# Side-chain replacements in a minibinder against Blc

The starting design was a 66-residue, three-helix minibinder against the outer membrane lipoprotein Blc.

Target sequence: MKKWMVSLLFTFLLSACNSQPTPVAEVVDDFEAERYLGKWYEIVRMPHSFEEGLQGVTAEYRLNGDGTLEVTNRGYHTQNEEWQTAIGLAEPVENMEAAYQVTFFWPFYGGYYVSWLGGDYQQAIVTSDSHEYFWFLSRSPDVSQADIDYALAKAHEWGYDIDQMIIVDHPAELRDAN

Starting design: IDRLLFRAAQGMVRDAAKGVRTPEGIQELAATALEAFDAQLGPTPDERAEFIRFLREVVPDWERSQ

Folding the sequences together gives this model.
């Protein structure tokens, strides 16, 4: 009885929530999702609580049969001395290539927008619906300072507070744990 | 529950709460989050207690609905 009443009210709250994409930066043109699949190293991020204390942070994307992506985020929590993993689902945004709504905890979603691709799908910048989220991703954990500076310059152009950005550590011993 | 997944769930709830503009809506968000947490993540009693404490931080008056 209580379960059904909560489910009905949740349906109304979901209808009231703004699910329209509002990317901080426009998505790239001509996005080919199959080329985006596989493992990415997180190089730069805005601070947020769920990645706090992590090193060796990666995201991996696998295409499901229905066109959604399985998202596997991993990081090594230095203080706890353990690998941590979160598996989520990325649902493509209708009529917006390079845009997804991602959930790790249904029915809550966050926007995922590929706003820049470089080096023929070797580097990427991901934005969301607010300046609270930014990810600079690379196929390699070894990224030049020039490439980091370029990503920070893009973030600055898009209105991010780049003084808050975190550079993610990728110690060699963590790179083979995958 | 993996700790990264736990914290990701908390983050998603916190972000959703920022978009809710009514006291009734925020109470329902918290109730929905707890129901989803129980149904999807299979928490231990300690993990569930931790998530409830988090919900009280996000929804200050939520304890009245518990």
């Amino acid at each position: 009885m209580k379960k059904w009443m909560v489910s009905l009210l949740f349906t109304f709250l979901l209808s009231a929530c703004n699910s329209q994409p509002t990317p901080v930066a426009e998505v790239v043109d001509d996005f080919e999702a199959e080329r985006y699949l596989g493992k990415w190293y997180e190089i730069v991020r805005m601070p947020h609580s769920f990645e706090e204390g992590l090193q060796g942070v990666t995201a991996e994307y696998r295409l499901n049969g229905d066109g959604t992506l399985e998202v596997t985020n991993r990081g090594y929590h230095t203080q706890n001395e353990e690998w941590q993993t979160a598996i989520g689902l990325a649902e493509p945004v209708e009529n917006m290539e390079a845009a997804y709504q991602v959930t790790f905890f249904w029915p809550f979603y966050g926007g995922y927008y590929v706003s820049w691709l470089g080096g023929d799908y070797q580097q990427a910048i991901v934005t969301s619906d607010s300046h609270e989220y930014f990810w600079f991703l690379s196929r390699s954990p070894d990224v030049s300072q020039a490439d980091i500076d370029y990503a920070l310059a893009k973030a600055h152009e898009w209105g991010y507070d780049i003084d808050q950005m975190i550079i993610v550590d990728h110690p060699a011993e963590l790179r083979d744990a995958n | 529950i993996d700790r990264l997944l736990f914290r990701a769930a908390q983050g998603m709830v916190r972000d959703a709460a920022k978009g809710v503009r009514t006291p009734e809506g925020i109470q329902e968000l918290a109730a929905t989050a707890l129901e989803a947490f129980d149904a999807q993540l299979g928490p231990t009693p300690d993990e569930r207690a931790e998530f409830i404490r988090f919900l009280r931080e996000v929804v200050p008056d939520w304890e009245r609905s518990q």

Helix 1 ran across the target, with binder Leu4 nestled among target Phe50, Leu54 and the strands bearing Asn73 and Ala86. Farther along, helices 1 and 2 met the target's aromatic loop, Phe104 to Tyr109, and helix 3 added a contact with target Phe105. Structures were computed, as was every verdict on whether a replacement helped, hurt or maintained binding; nothing was measured.

## 1. R3Y and R7Q

R3Y and R7Q, in helix 1, were predicted to destabilize the complex greatly. Binder Tyr3 touched target Gln84 as arginine had. Binder Gln7 stayed against target Phe50 but lacked arginine's hydrogen bond to the target Ser49 backbone, and binder Leu4 lost target Leu54. Shortening position 7 may have loosened this end of the helix.

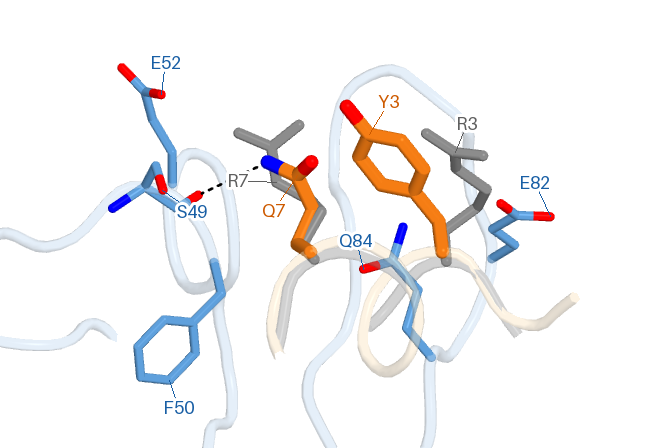
R7Q and R3Y near target Ser49, Phe50 and Gln84, with old side chains gray, new ones orange and target residues blue. Here and below, any dashes link polar atoms that lie close in one sampled model; the text goes by what most predictions agree on, which may be fewer bonds.

## 2. L4D and R7L

With L4D and R7L, computed binding went down sharply. Binder Asp4 hydrogen-bonded to the target Thr85 backbone but gave up most of leucine's contacts, including target Phe50, Leu54 and Ala86. Binder Leu7 lost the bond to target Ser49 and only grazed Phe50. A carboxylate probably suited the partly hydrophobic site poorly, though either replacement could have been responsible.

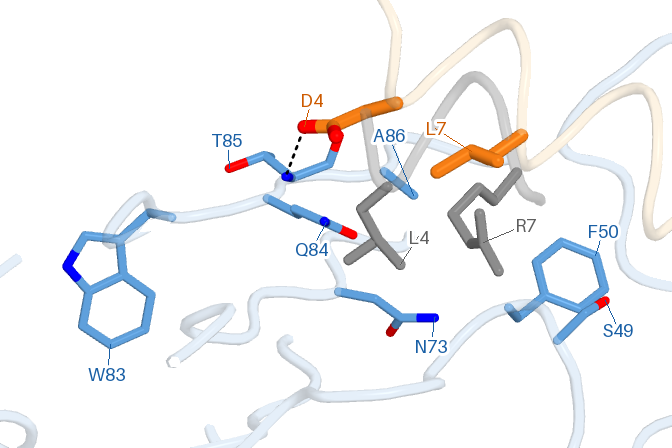
L4D and R7L with target Ser49, Phe50, Asn73 and Thr85.

## 3. L5Q and F37L

L5Q in helix 1 and F37L in helix 2 made the modelled interaction stronger. Binder Leu5 had rested on target Ala86 and Phe104; glutamine kept the Ala86 contact and hydrogen-bonded to the backbones of target Ile87 and Phe104. Binder Leu37 still met target Phe105, and binder Leu29 now reached target Phe108. An amide satisfying backbone groups is a plausible cause, although it was not tested alone. Both replacements were carried forward.

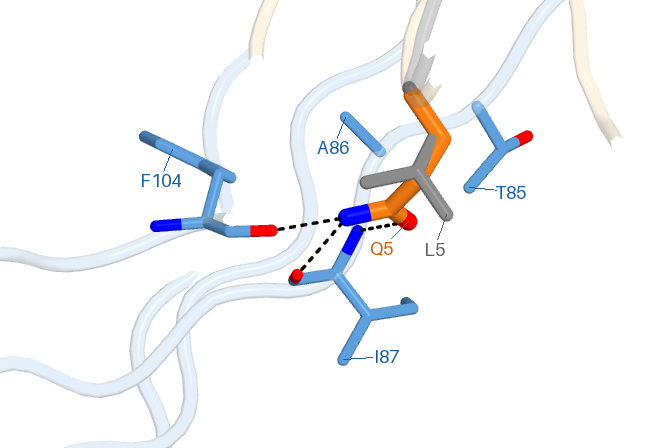
L5Q beside target Thr85, Ala86, Ile87 and Phe104.

## 4. G11Q and P60A

Adding G11Q and P60A made the design more likely to bind, by the model. In helix 1, binder Gly11 had made no lasting contact, whereas glutamine lay against target Phe50 and hydrogen-bonded to target Ser49 and Tyr133. Position 60, in helix 3, remained off the interface. The new bonds may have helped, as may exchanging glycine and proline for better helix formers. Both replacements joined the best design so far.

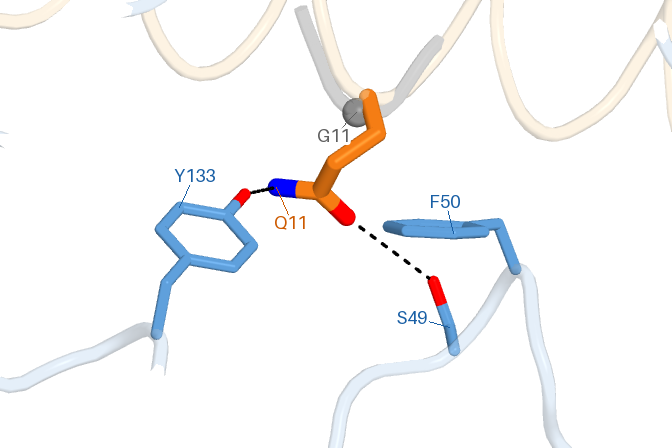
G11Q with target Ser49, Phe50 and Tyr133.

## 5. A8V and Q11T

The predicted effect of A8V with Q11T was neutral, and neither was kept. Binder Val8 added target Phe50 to alanine's contact with Phe104. Binder Thr11 still touched target Phe50 but lost the bonds to Ser49 and Tyr133. Either the added packing offset that loss, or those bonds mattered little.

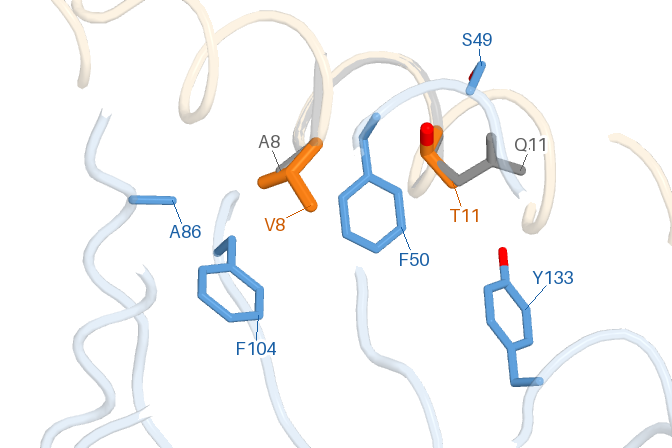
Q11T and A8V among target Ser49, Phe50, Phe104 and Tyr133.

## 6. A9F and A36Y

A9F and A36Y left the modelled interaction much weaker. Both binder alanines had sat against target Phe105, from helices 1 and 2 respectively. The new rings also reached target Phe104, Trp106 and Pro107, but binder Thr32, Leu37 and Gln40 lost their packing against that loop. The added bulk probably pushed helix 2 out of position.

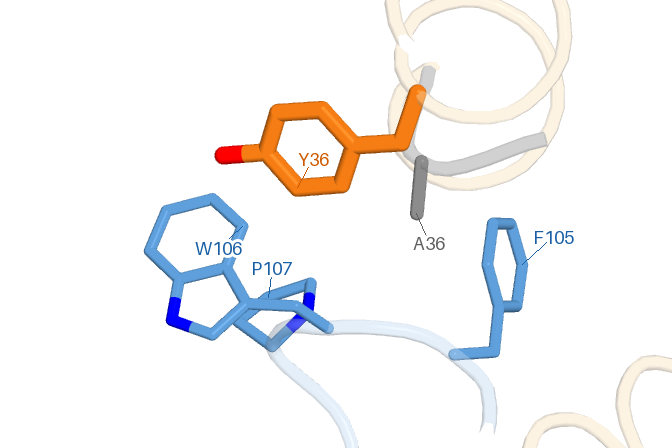
A36Y beside target Phe105, Trp106 and Pro107.

## 7. L4F and Q40N

Computed binding held about level with L4F and Q40N, which were not adopted. Binder Phe4 retained leucine's neighbours and added target Glu51 and Arg74, suggesting room for a larger hydrophobic group. In helix 2, binder Asn40 preserved the hydrogen bond to the target Trp106 backbone, though the shorter side chain no longer packed there.

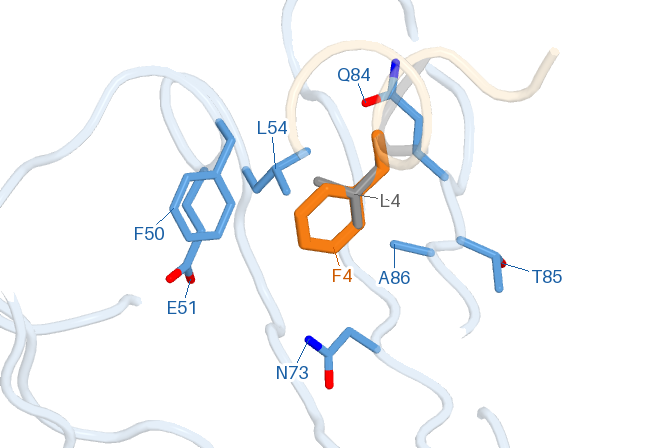
L4F among target Phe50, Glu51, Leu54, Asn73 and Ala86.

## 8. A9Q and A16L

A9Q and A16L, in helix 1, had a strongly negative predicted effect. Binder Gln9 still met target Phe105, and binder Leu16 kept target Phe108 while adding Cys17. As in variant 6, binder Thr32 lost target Pro107. Both variants enlarged position 9, which hints at tight space there, but neither isolated it.

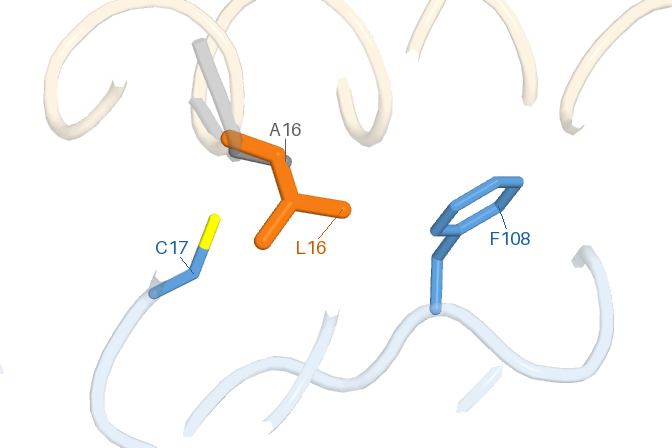
A16L with target Cys17 and Phe108.

## 9. E28F and E35Q

E28F and E35Q left the modelled interaction essentially unchanged and were not retained. Binder Glu28 had only brushed target Leu13, and phenylalanine found no stable partner. Position 35 had none before or after, so these helix 2 charges appeared dispensable.

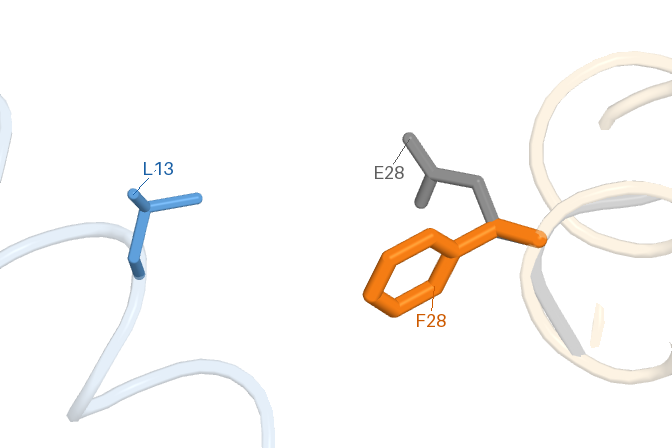
E28F and target Leu13.

## 10. R3M and E35R

By the model, the R3M and E35R variant was about as likely to bind as the best design so far, which stayed in place. Binder Met3 settled against target Gln84, which arginine had merely skimmed, while binder Arg7 lost a hydrogen bond to the target Phe50 backbone. Reversing the charge at position 35 created no lasting contact.

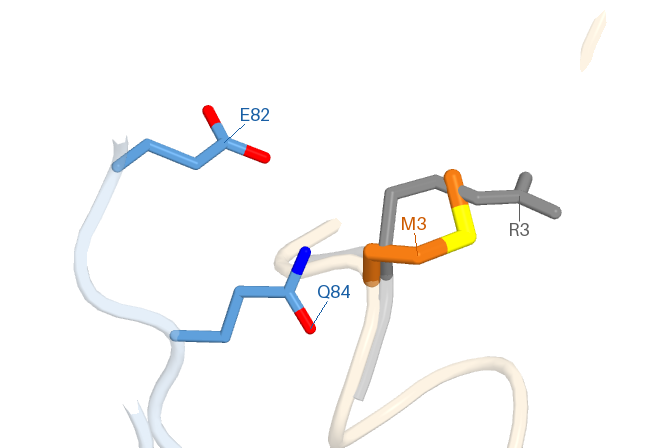
R3M near target Glu82 and Gln84.

## 11. Q5S and L37W

Q5S and L37W were predicted to destabilize the complex. Binder Ser5 bonded to the target Thr85 backbone but gave up glutamine's links to target Ala86, Ile87 and Phe104. Binder Trp37 remained on target Phe105, while binder Thr32 lost target Pro107. Serine may have been too short to bridge strand and loop, or tryptophan too bulky; both readings also fit variant 3.

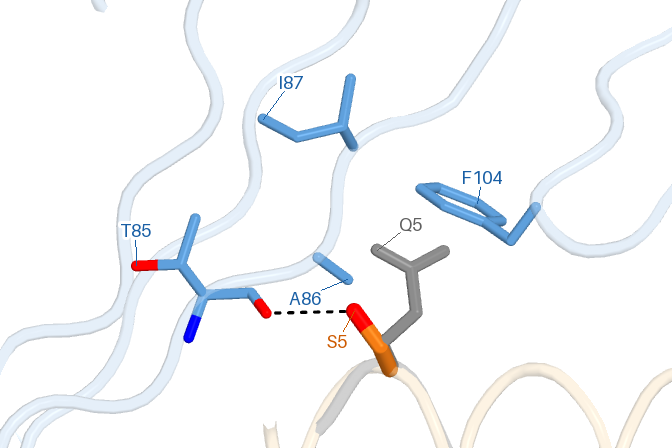
Q5S beside target Thr85, Ala86, Ile87 and Phe104.

## 12. D15N and E28R

D15N with E28R made little difference to computed binding, and the pair was set aside. Binder Asn15 removed a negative charge near target Glu132 while preserving aspartate's hydrogen bond and packing with target Tyr133, so any repulsion may have been mild. Binder Arg28 lacked even glutamate's faint contact with target Leu13.

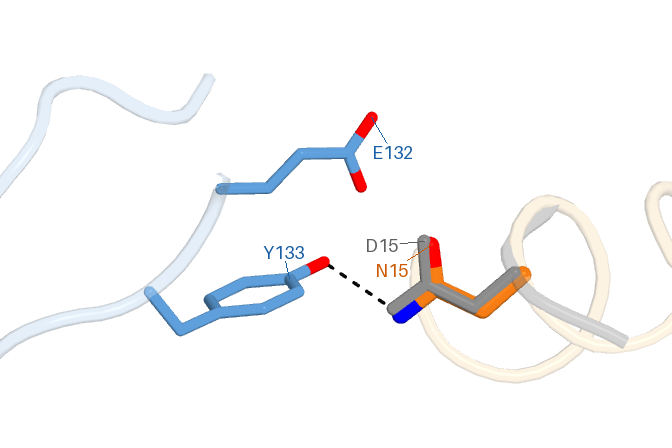
D15N with target Glu132 and Tyr133.

## 13. R3M and T32L

R3M and T32L were predicted neither to stabilize nor to destabilize the complex, and were not kept. Binder Leu32 added target Phe108 to threonine's contact with Pro107. Binder Met3 again lay on target Gln84, while binder Arg7 lost its hydrogen bonds to target Phe50 and Gln84. Small gains and losses may have cancelled.

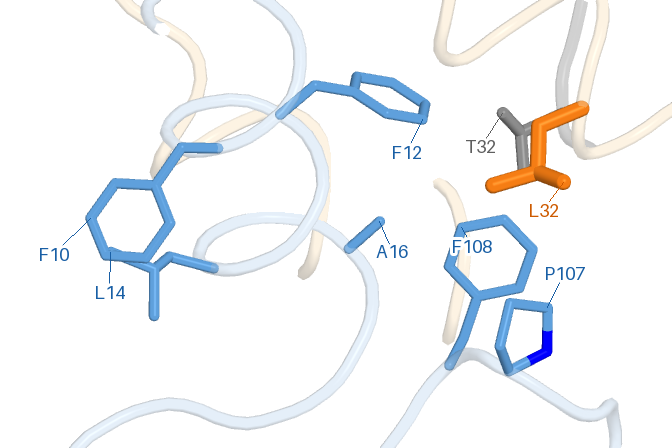
T32L with target Phe10, Pro107 and Phe108.

## 14. E35R and L37I

With E35R and L37I, the modelled interaction was about as strong as before, and neither was adopted. Binder Ile37 met target Phe105 as leucine had, consistent with their similar size and hydrophobicity. Binder Arg35 again stayed off the interface.

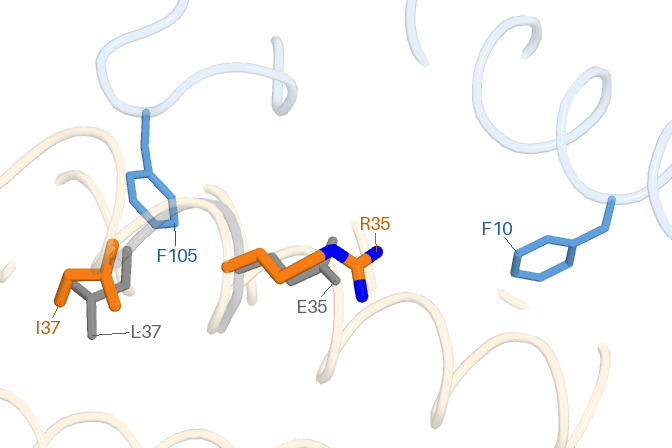
L37I and E35R with target Phe10 and Phe105.

## 15. T32V and E35M

T32V and E35M had no appreciable predicted effect and were left out. Binder Val32, shaped like threonine but lacking its hydroxyl, kept target Pro107 and added Leu9. Binder Met35, like glutamate, had no consistent partner.

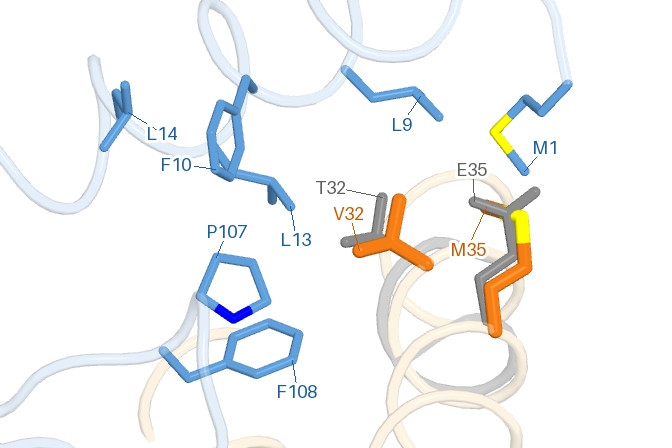
T32V and E35M with target Leu9, Phe10, Pro107 and Phe108.

## The final design and what Blc wants

The overall best was variant 4, carrying L5Q, G11Q, F37L and P60A. Its computed binding was far better than that of the starting design, and its interface was predicted with confidence.

Final design: IDRLQFRAAQQMVRDAAKGVRTPEGIQELAATALEALDAQLGPTPDERAEFIRFLREVVADWERSQ

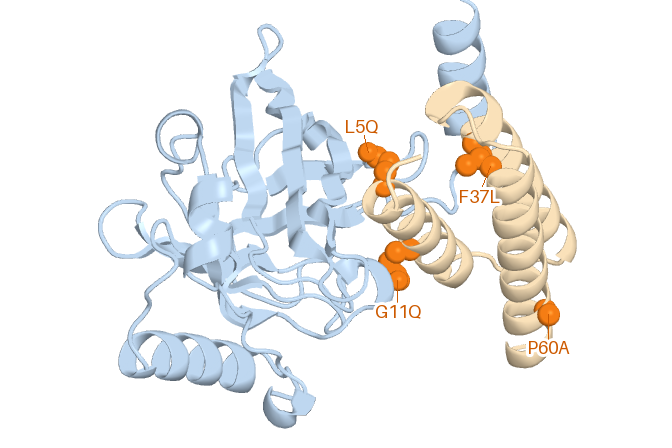
The final complex, with the target pale blue, the binder pale orange and side chains that differ from the start as orange spheres.

Along binder helix 1, the predictions favor a hydrophobic leucine or phenylalanine at position 4, arginine at 7 beside target Phe50, and glutamine at 5 to reach the target backbone. Glutamine suits position 11, although threonine served equally when paired with valine at 8.

Around target Phe105 and Phe108, they favor a close-fitting nonpolar surface: alanine at binder positions 9, 16 and 36, and leucine or isoleucine at 37. Binder Met12 and Val13 also lined this loop but were never varied, while positions 28, 32 and 35 tolerated several side chains.

The predictions disfavor aspartate at 4, shorter side chains at 7, serine at 5 with tryptophan at 37, and bulk in place of those alanines. Because replacements always came in pairs, each preference for a single position remains an inference.